The surface this nanobody covered was a patch of helices and an adjoining loop on a YCII-related domain-containing protein from Actinomycetes. Small alanines and a few bulkier nonpolar residues lay in the patch, along with several charged side chains. All the structures and binding effects described here were computed, and none has been checked by experiment.

The target sequence: MEFALLVFGQETDWDRMTPQEREERFTANRAYGRAMTEAGVRIVYGARLARPACAEHEERAGEGVREVGGLWIIDVPSEEEALSWARAMPLSDSGRVEVRRCDGPPRDRESARPPA

The starting nanobody, numbered sequentially rather than by an antibody scheme: EVQLVESGGGLVQPGGSLRLSCAASGRFFRLYDMAWFRQAPGQEREFVAGITGIGGKTLYADSVRGRFTNSRDNSKNTLYLQMNSLRAEDTAVYYCAAVNRGGLKIPTGPSDFAYWGQGTLVTVSS

Modelled complex:
Amino acid sequence: MEFALLVFGQETDWDRMTPQEREERFTANRAYGRAMTEAGVRIVYGARLARPACAEHEERAGEGVREVGGLWIIDVPSEEEALSWARAMPLSDSGRVEVRRCDGPPRDRESARPPA
Amino acid sequence: EVQLVESGGGLVQPGGSLRLSCAASGRFFRLYDMAWFRQAPGQEREFVAGITGIGGKTLYADSVRGRFTNSRDNSKNTLYLQMNSLRAEDTAVYYCAAVNRGGLKIPTGPSDFAYWGQGTLVTVSS
């Protein structure tokens, strides 16, 4: 089953980070991806997302409203496993993860490519 | 639910060594942040050593740095504490603790941990 892990609440912290703090975050994200791969979890996609440029999103973001700042799509046997990976994600104190099952049409596995 | 069982405690002379083990139940052991705490009579539980599930990052209390090594074996669902150069002040009941909540920093407070073992006694005496 494919689940989206939607990452929130990290954009304000990111803007205030030193280069060293940002590198520690990249290192933590790579360790997370490696742990999933070593456990046999297929990573369908993963990316950090830029802030939206749309005016509607900017209005919401200015109030501390939830914005998605990162995304993983993973293939795991169950929702329990997806939730366990989400709880283990190395996030800052303000960070949060939402788990959503992918409920769209099946993707062609041969044309799907995980990010580097 | 996670169950933790410590073993390996005992009586040892100053300067000696012991290796503690913590056997953990559960499918998701590799994801848990884990730690060792200790409690001497009349004292509060004290952080000894921690290790993250993701990344295997370690942290030690100043009193044990360089003498104790915390490690984990995910294939055996087991946390280890290698204790070298033991001193009388290391005498305590040692507890294994776990939490299934990720973060950038290793938690060090007793209230940060959800699961605890029953403890194993370490006595350092002549």
């Amino acid at each position: 089953m494919e689940f989206a892990l939607l990452v929130f609440g990290q954009e304000t912290d990111w803007d205030r980070m030193t280069p060293q703090e940002r590198e520690e975050r990249f290192t933590a994200n790579r360790a997370y991806g490696r742990a999933m791969t070593e456990a046999g979890v297929r990573i369908v996609y993963g990316a950090r997302l830029a802030r939206p440029a749309c005016a509607e999103h900017e209005e919401r973001a200015g109030e501390g409203v939830r914005e998605v700042g990162g995304l993983w799509i993973i293939d795991v046997p169950s929702e329990e496993e997806a939730l366990s990976w989400a709880r283990a994600m190395p996030l800052s104190d303000s960070g949060r993860v939402e788990v959503r099952r992918c409920d769209g049409p099946p993707r062609d596995r041969e044309s799907a490519r995980p990010p580097a | 639910e996670v169950q933790l069982v410590e073993s390996g405690g005992g009586l040892v002379q100053p300067g000696g060594s012991l290796r503690l083990s913590c056997a953990a139940s559960g499918r998701f052991f590799r994801l848990y942040d884990m730690a060792w705490f200790r409690q001497a009579p009349g004292q509060e539980r004290e952080f000894v050593a921690g290790i993250t599930g993701i990344g295997g990052k370690t942290l030690y209390a100043d009193s044990v740095r360089g003498r104790f090594t915390n490690s984990r074996d995910n294939s055996k669902n087991t946390l280890y504490l290698q204790m070298n150069s033991l001193r009388a002040e290391d005498t305590a009941v040692y507890y294994c603790a776990a939490v299934n909540r990720g973060g950038l920093k290793i938690p060090t407070g007793p209230s940060d941990f959800a699961y605890w073992g029953q403890g194993t006694l370490v006595t350092v005496s002549s």

In the starting model, the binder's CDR1 loop lay along a target helix. Its Arg27 formed salt bridges with the target's Glu80 and Glu81, and its Phe28 rested against those glutamates and Ser84. Binder Arg30 leaned on target Ala39, and binder Leu31 nestled against target Ser84, Trp85 and Ala88. From CDR2, Ile54 covered the target's Ala31 and Tyr32. In CDR3, Gly102 and Leu104 made backbone-to-backbone hydrogen bonds with target Arg87 and Leu91, respectively, and Leu104 also lay against target Arg25, Pro90, Leu91 and Ser92. This was the initial working design, and a script chose the replacements tried on it.

F28N+N100L seemed to leave predicted affinity about intact. In CDR1, the smaller asparagine only grazed the target's Glu81 and Ser84, giving up the ring's broad contact. In CDR3, where Asn100 had just brushed target Arg87, leucine settled against Ser84, Arg87 and Ala88 and hydrogen-bonded to Arg87 through its backbone. A loss and a gain may have cancelled, and the working design stayed as it was.

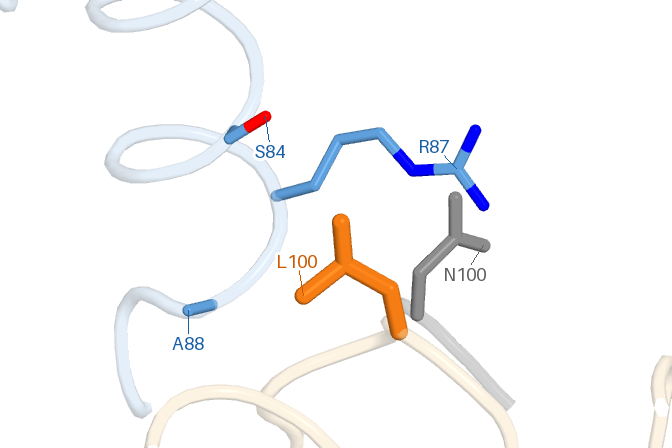
N100L beside target Ser84, Arg87 and Ala88, with the old side chain gray, the new one orange and target residues blue. In every panel, a dashed line is a polar contact in that particular model; a bond that most other predictions lack is treated as absent in the text.

Here was the takeaway for L31M+G103L: predicted binding deteriorated. Methionine met the same target residues as Leu31 had, Ser84, Trp85 and Ala88, while the new CDR3 leucine only skimmed the target loop, much as glycine had. The contacts did not explain the decline, and the mutant was dropped.

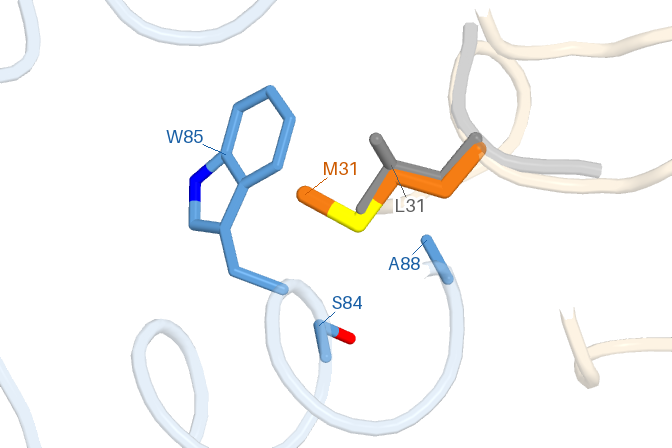
L31M with target Ser84, Trp85 and Ala88.

Carrying F28D+R30Y+N100T, the binder was expected to attach less firmly. Aspartate traded the ring's packing for a hydrogen bond to target Ser84 and brought a negative charge near Glu80 and Glu81, a plausible source of repulsion. Tyrosine lay against target Trp85, whereas Arg30 had touched Ala39, and threonine made only faint contact. Binder Ile54 also reached target Ala35, but the mutant was not kept.

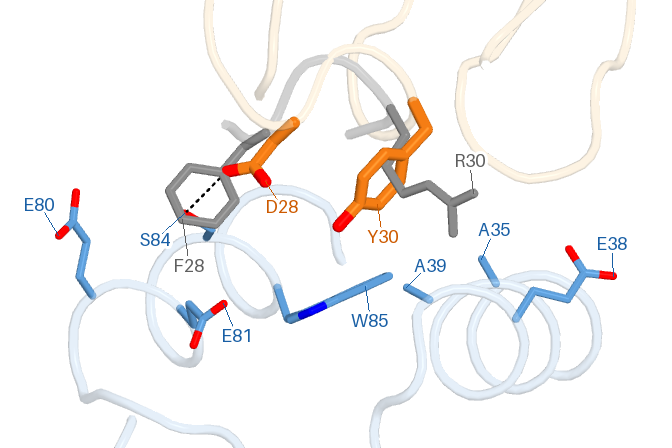
R30Y and F28D among target Glu38, Ala39, Glu80, Glu81, Ser84 and Trp85.

G55W+G102Q appeared to diminish predicted affinity sharply. The mutant could not be placed reliably on the target, so it offered no new contacts to read. Gly55 in CDR2 had grazed target Ala31, and Gly102 had bonded to the backbone of target Arg87. Glycine allows close approaches and unusual backbone angles, which either replacement might have prevented. The working design stood.

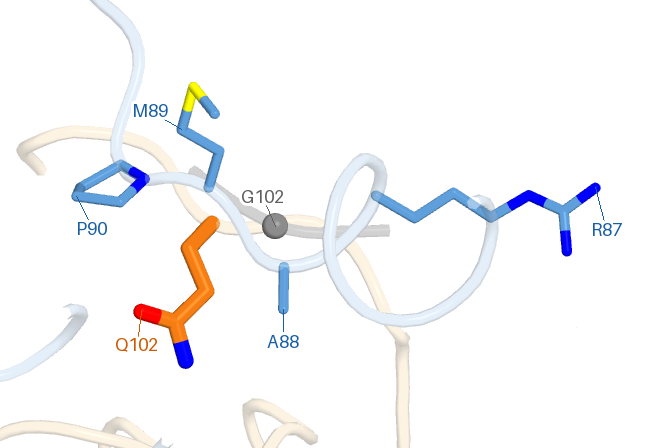
G102Q with target Arg87, Ala88, Met89 and Pro90.

For F28W+G55N, the takeaway was that modeled binding deteriorated badly. Again the model found no trustworthy arrangement. Tryptophan may have been too bulky for the place Phe28 held against the target helix, or asparagine may have disturbed CDR2. The pair could not be disentangled, and both were discarded.

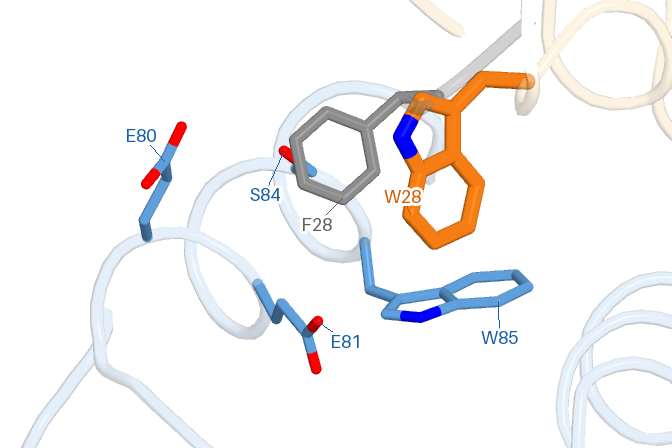
F28W with target Glu80, Glu81, Ser84 and Trp85.

With F28Q+L31R+I54F, the binder was predicted to attach far less firmly. Arginine kept Leu31's neighbors and added hydrogen bonds to target Ser84, and phenylalanine spread beyond Ile54's footprint to target Ala28, Ala35 and Ala88. The binder's Lys57 and Lys105 even gained salt bridges to target Glu24 and Asp93. But glutamine lost Phe28's hold, binder Arg27 let go of target Glu80, and binder Arg30 came near the like-charged target Arg34. The disruption of CDR1 may have outweighed the new contacts, and the mutant was set aside.

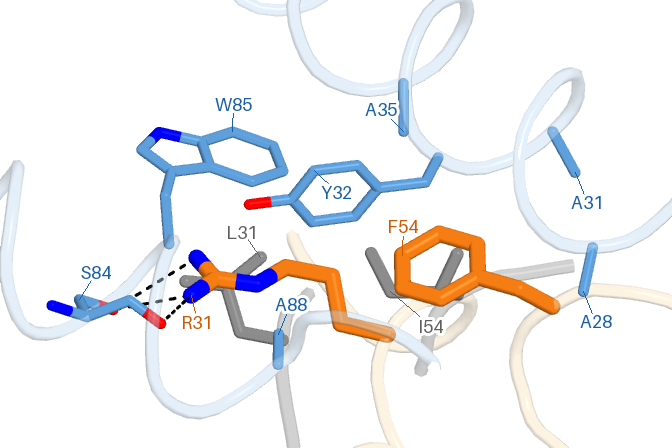
I54F and L31R with target Ala28, Ala31, Tyr32, Ala35, Ser84, Trp85 and Ala88.

L31F+G102T seemed to cut predicted affinity steeply, and no dependable complex emerged. A rigid ring might have crowded Leu31's niche by target Trp85, while branched threonine might have strained the binder backbone where it met target Arg87. Neither replacement was retained.

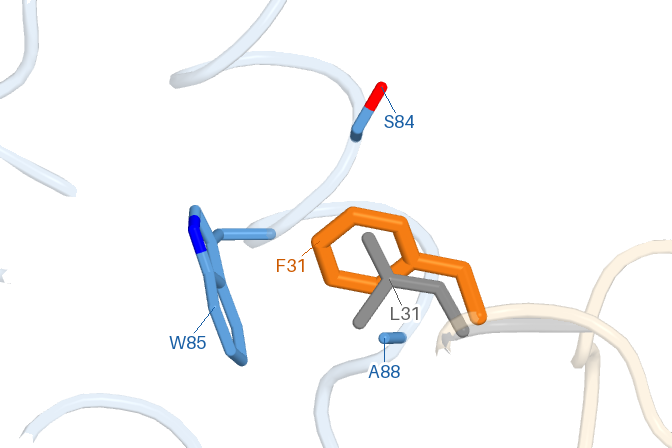
L31F with target Ser84, Trp85 and Ala88.

The takeaway for R101Q+G102Y+L104T was a large loss of predicted binding. The binder's position became uncertain after this rewrite of CDR3. Arg101 had only brushed target Arg87, but Gly102 and Leu104 had supplied backbone hydrogen bonds, and threonine offered much less nonpolar surface for the target's Pro90 and Leu91. Any of the three could have contributed, and none was kept.

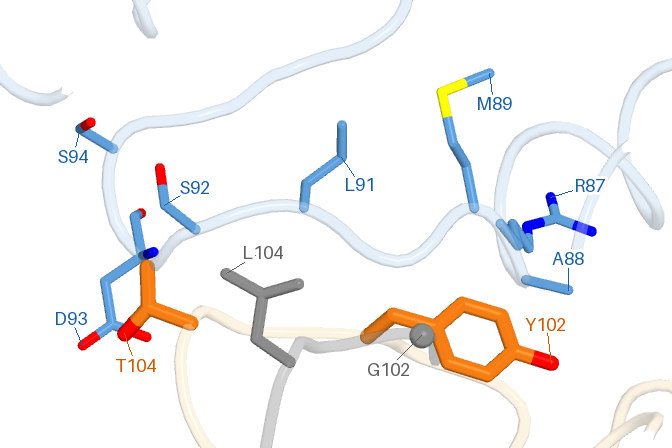
G102Y and L104T, laid onto the earlier design's pose, with the target stretch from Arg87 to Ser94.

Carrying N100S+R101L, the binder was expected to hold on far more weakly. This mutant also lacked a credible placement, although both original residues had made only glancing contact with target Arg87. Those contacts could not account for the result, so perhaps one or both residues helped shape CDR3. The working design was unchanged.

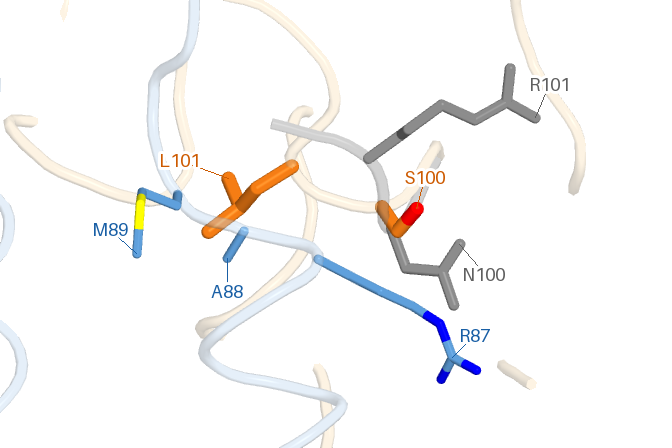
N100S and R101L, laid onto the earlier design's pose, with target Arg87, Ala88 and Met89.

T52S+F113Y seemed to enhance predicted affinity. Neither position, one in CDR2 and one in CDR3, touched the target consistently before or after. However, binder Asn100 gained hydrogen bonds to the backbone of target Ser84 and Ala88, suggesting that these conservative replacements had adjusted the loops indirectly. The mutant became the working design.

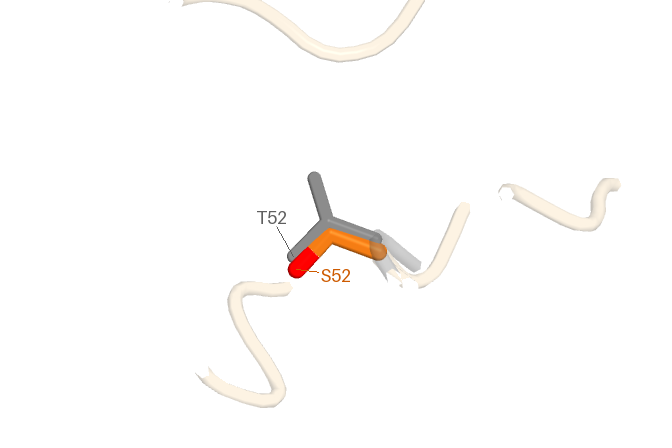
T52S, with no target residue close enough to be drawn.

Here was the takeaway for G103R+A114D: predicted binding improved. Gly103 had skimmed the target loop, whereas arginine reached its Asp93 and formed a salt bridge. The new aspartate, like the alanine before it, stayed off the target. Binder Ile54 gained contact with target Pro90, although Asn100's new hydrogen bonds disappeared, as did a salt bridge then linking binder Arg30 to target Glu38. The charge pairing with Asp93 was a plausible but unisolated cause, and both replacements joined the working design.

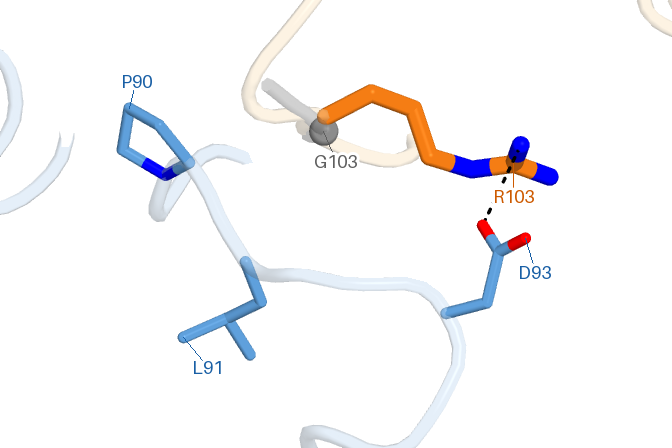
G103R with target Pro90, Leu91 and Asp93.

Bearing L31K+K105N, the binder was predicted to attach much less firmly. Lysine hydrogen-bonded to target Ser84 and still lay against Trp85 and Ala88, but it put a charge in leucine's largely nonpolar niche. CDR1 appeared to slide: Phe28 left target Glu80 and Ser84 for Ala39 and Trp85, Arg30 met target Ala35, and Arg27 lost its bridge to target Glu80. In CDR3, asparagine gave up Lys105's faint touch on target Glu24. The mutant was dropped.

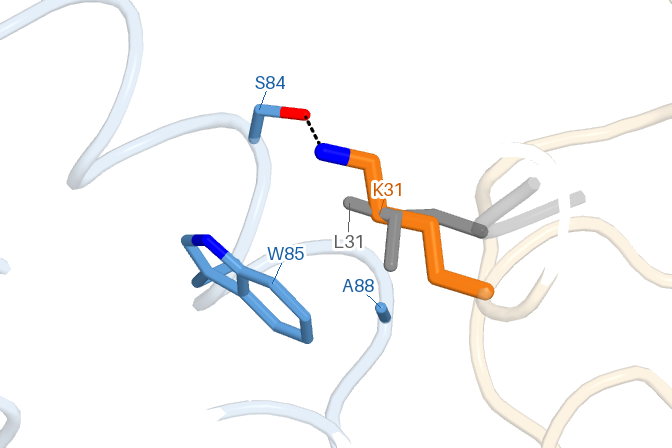
L31K with target Ser84, Trp85 and Ala88.

L31N+I54L+R101M appeared to diminish predicted affinity greatly, leaving no reliable model of the complex. Asparagine was shorter and more polar than Leu31, and leucine changed the branching that Ile54 had presented to target Ala31, Tyr32, Ala88 and Pro90. Methionine removed Arg101's charge. With all three CDRs altered, the cause remained open, and the working design stood.

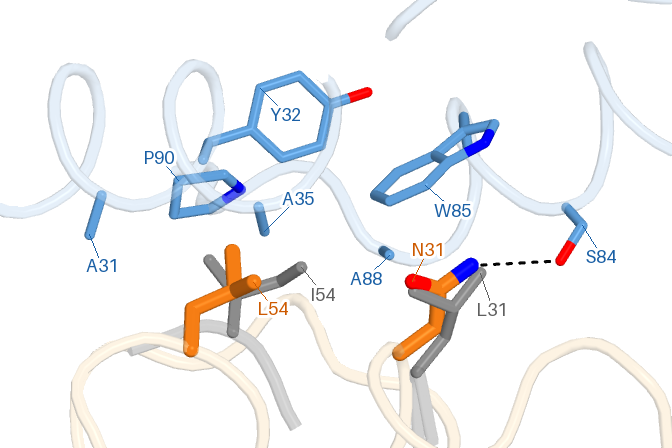
I54L and L31N with target Ala31, Tyr32, Ala35, Ser84, Trp85, Ala88 and Pro90.

The takeaway for F28R+G55M was that computed binding held roughly steady. Arginine exchanged the ring's packing against target Glu80 and Glu81 for salt bridges, while both touching and hydrogen-bonding to Ser84. Methionine reached target Ala28 and Pro90, so binder position 55 could evidently accommodate more than glycine. Binder Arg30 also regained target Glu38. The chemistry looked complementary, but with no clear advantage the mutant was not adopted.

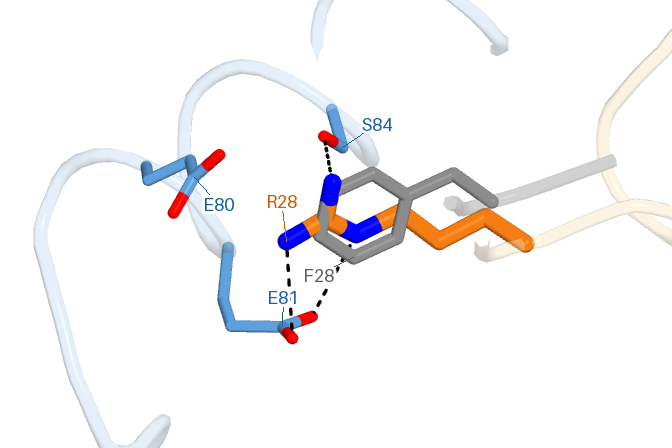
F28R with target Glu80, Glu81 and Ser84.

Carrying S52Q+N100L+I106V, the binder was expected to attach more firmly. Positions 52 and 106 remained out of regular contact, while leucine again turned Asn100's light touch into packing against target Ser84, Arg87 and Ala88. Binder Gly102 added a backbone hydrogen bond to target Leu91, and binder Arg30 paired with target Glu38. Leucine may have helped both here and in the earlier mutant, where losing Phe28 could have masked it, though it was never tried alone. All three replacements entered the working design.

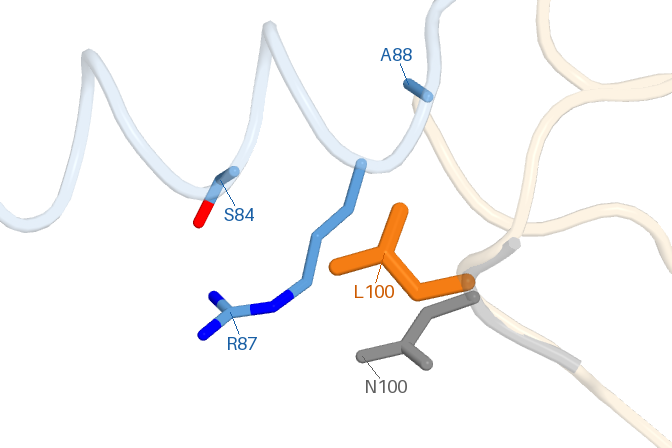
N100L with target Ser84, Arg87 and Ala88.

F28L+R101V seemed to weaken predicted affinity markedly. Leucine only grazed target Ser84 and Trp85, without the ring's contact with the glutamates, and valine brushed target Arg87 as arginine had. Losses spread across the CDRs: the binder's Arg27, Ile54 and Gly102 parted from the target's Glu80, Pro90 and Leu91, respectively. This suggested a shift of the whole binder, and the mutant was not kept.

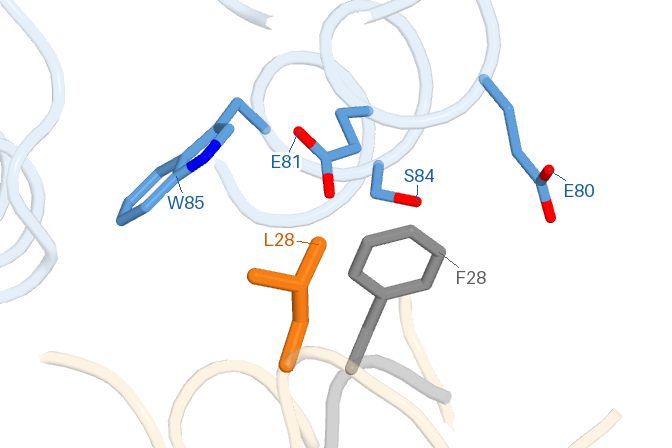
F28L with target Glu80, Glu81, Ser84 and Trp85.

The best design overall therefore carried T52Q+N100L+G103R+I106V+F113Y+A114D. It was predicted to bind far better than the starting nanobody, and its interface was modeled with confidence.

Its sequence: EVQLVESGGGLVQPGGSLRLSCAASGRFFRLYDMAWFRQAPGQEREFVAGIQGIGGKTLYADSVRGRFTNSRDNSKNTLYLQMNSLRAEDTAVYYCAAVLRGRLKVPTGPSDYDYWGQGTLVTVSS

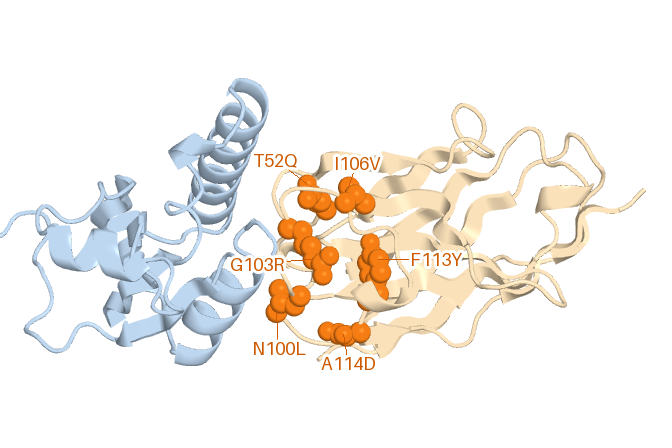
The whole final complex, with the target pale blue, the binder pale orange and side chains that differ from the start as orange spheres.

For this target, the predictions favored nonpolar side chains of moderate size at the core of the interface. Binder Leu31 and Leu100 flanked target Ser84 and Ala88, binder Ile54 covered target Ala31, Tyr32 and Pro90, and binder Leu104 lay against target Arg25 and the Pro90 to Ser92 stretch. Glycine at binder position 102 bonded to the backbone of target Arg87 and Leu91.

Around that core, the models favored positive charges facing the target's acidic residues, with binder Arg27 at Glu80 and Arg30 at Glu38. Binder Arg103 could reach target Asp93, although that bridge was not among the final model's main contacts. Binder position 28 was served by phenylalanine, with arginine a plausible alternative and aspartate a doubtful choice beside the target's glutamates.

The predictions argued against replacing the binder's Leu31, Arg101 or Gly102, since every mutant that did so fared worse, though always with other replacements present. They also cautioned against judging a design by its added contacts, because some mutants gained bonds and still fell behind, while one improved through positions that had no lasting contact with the target.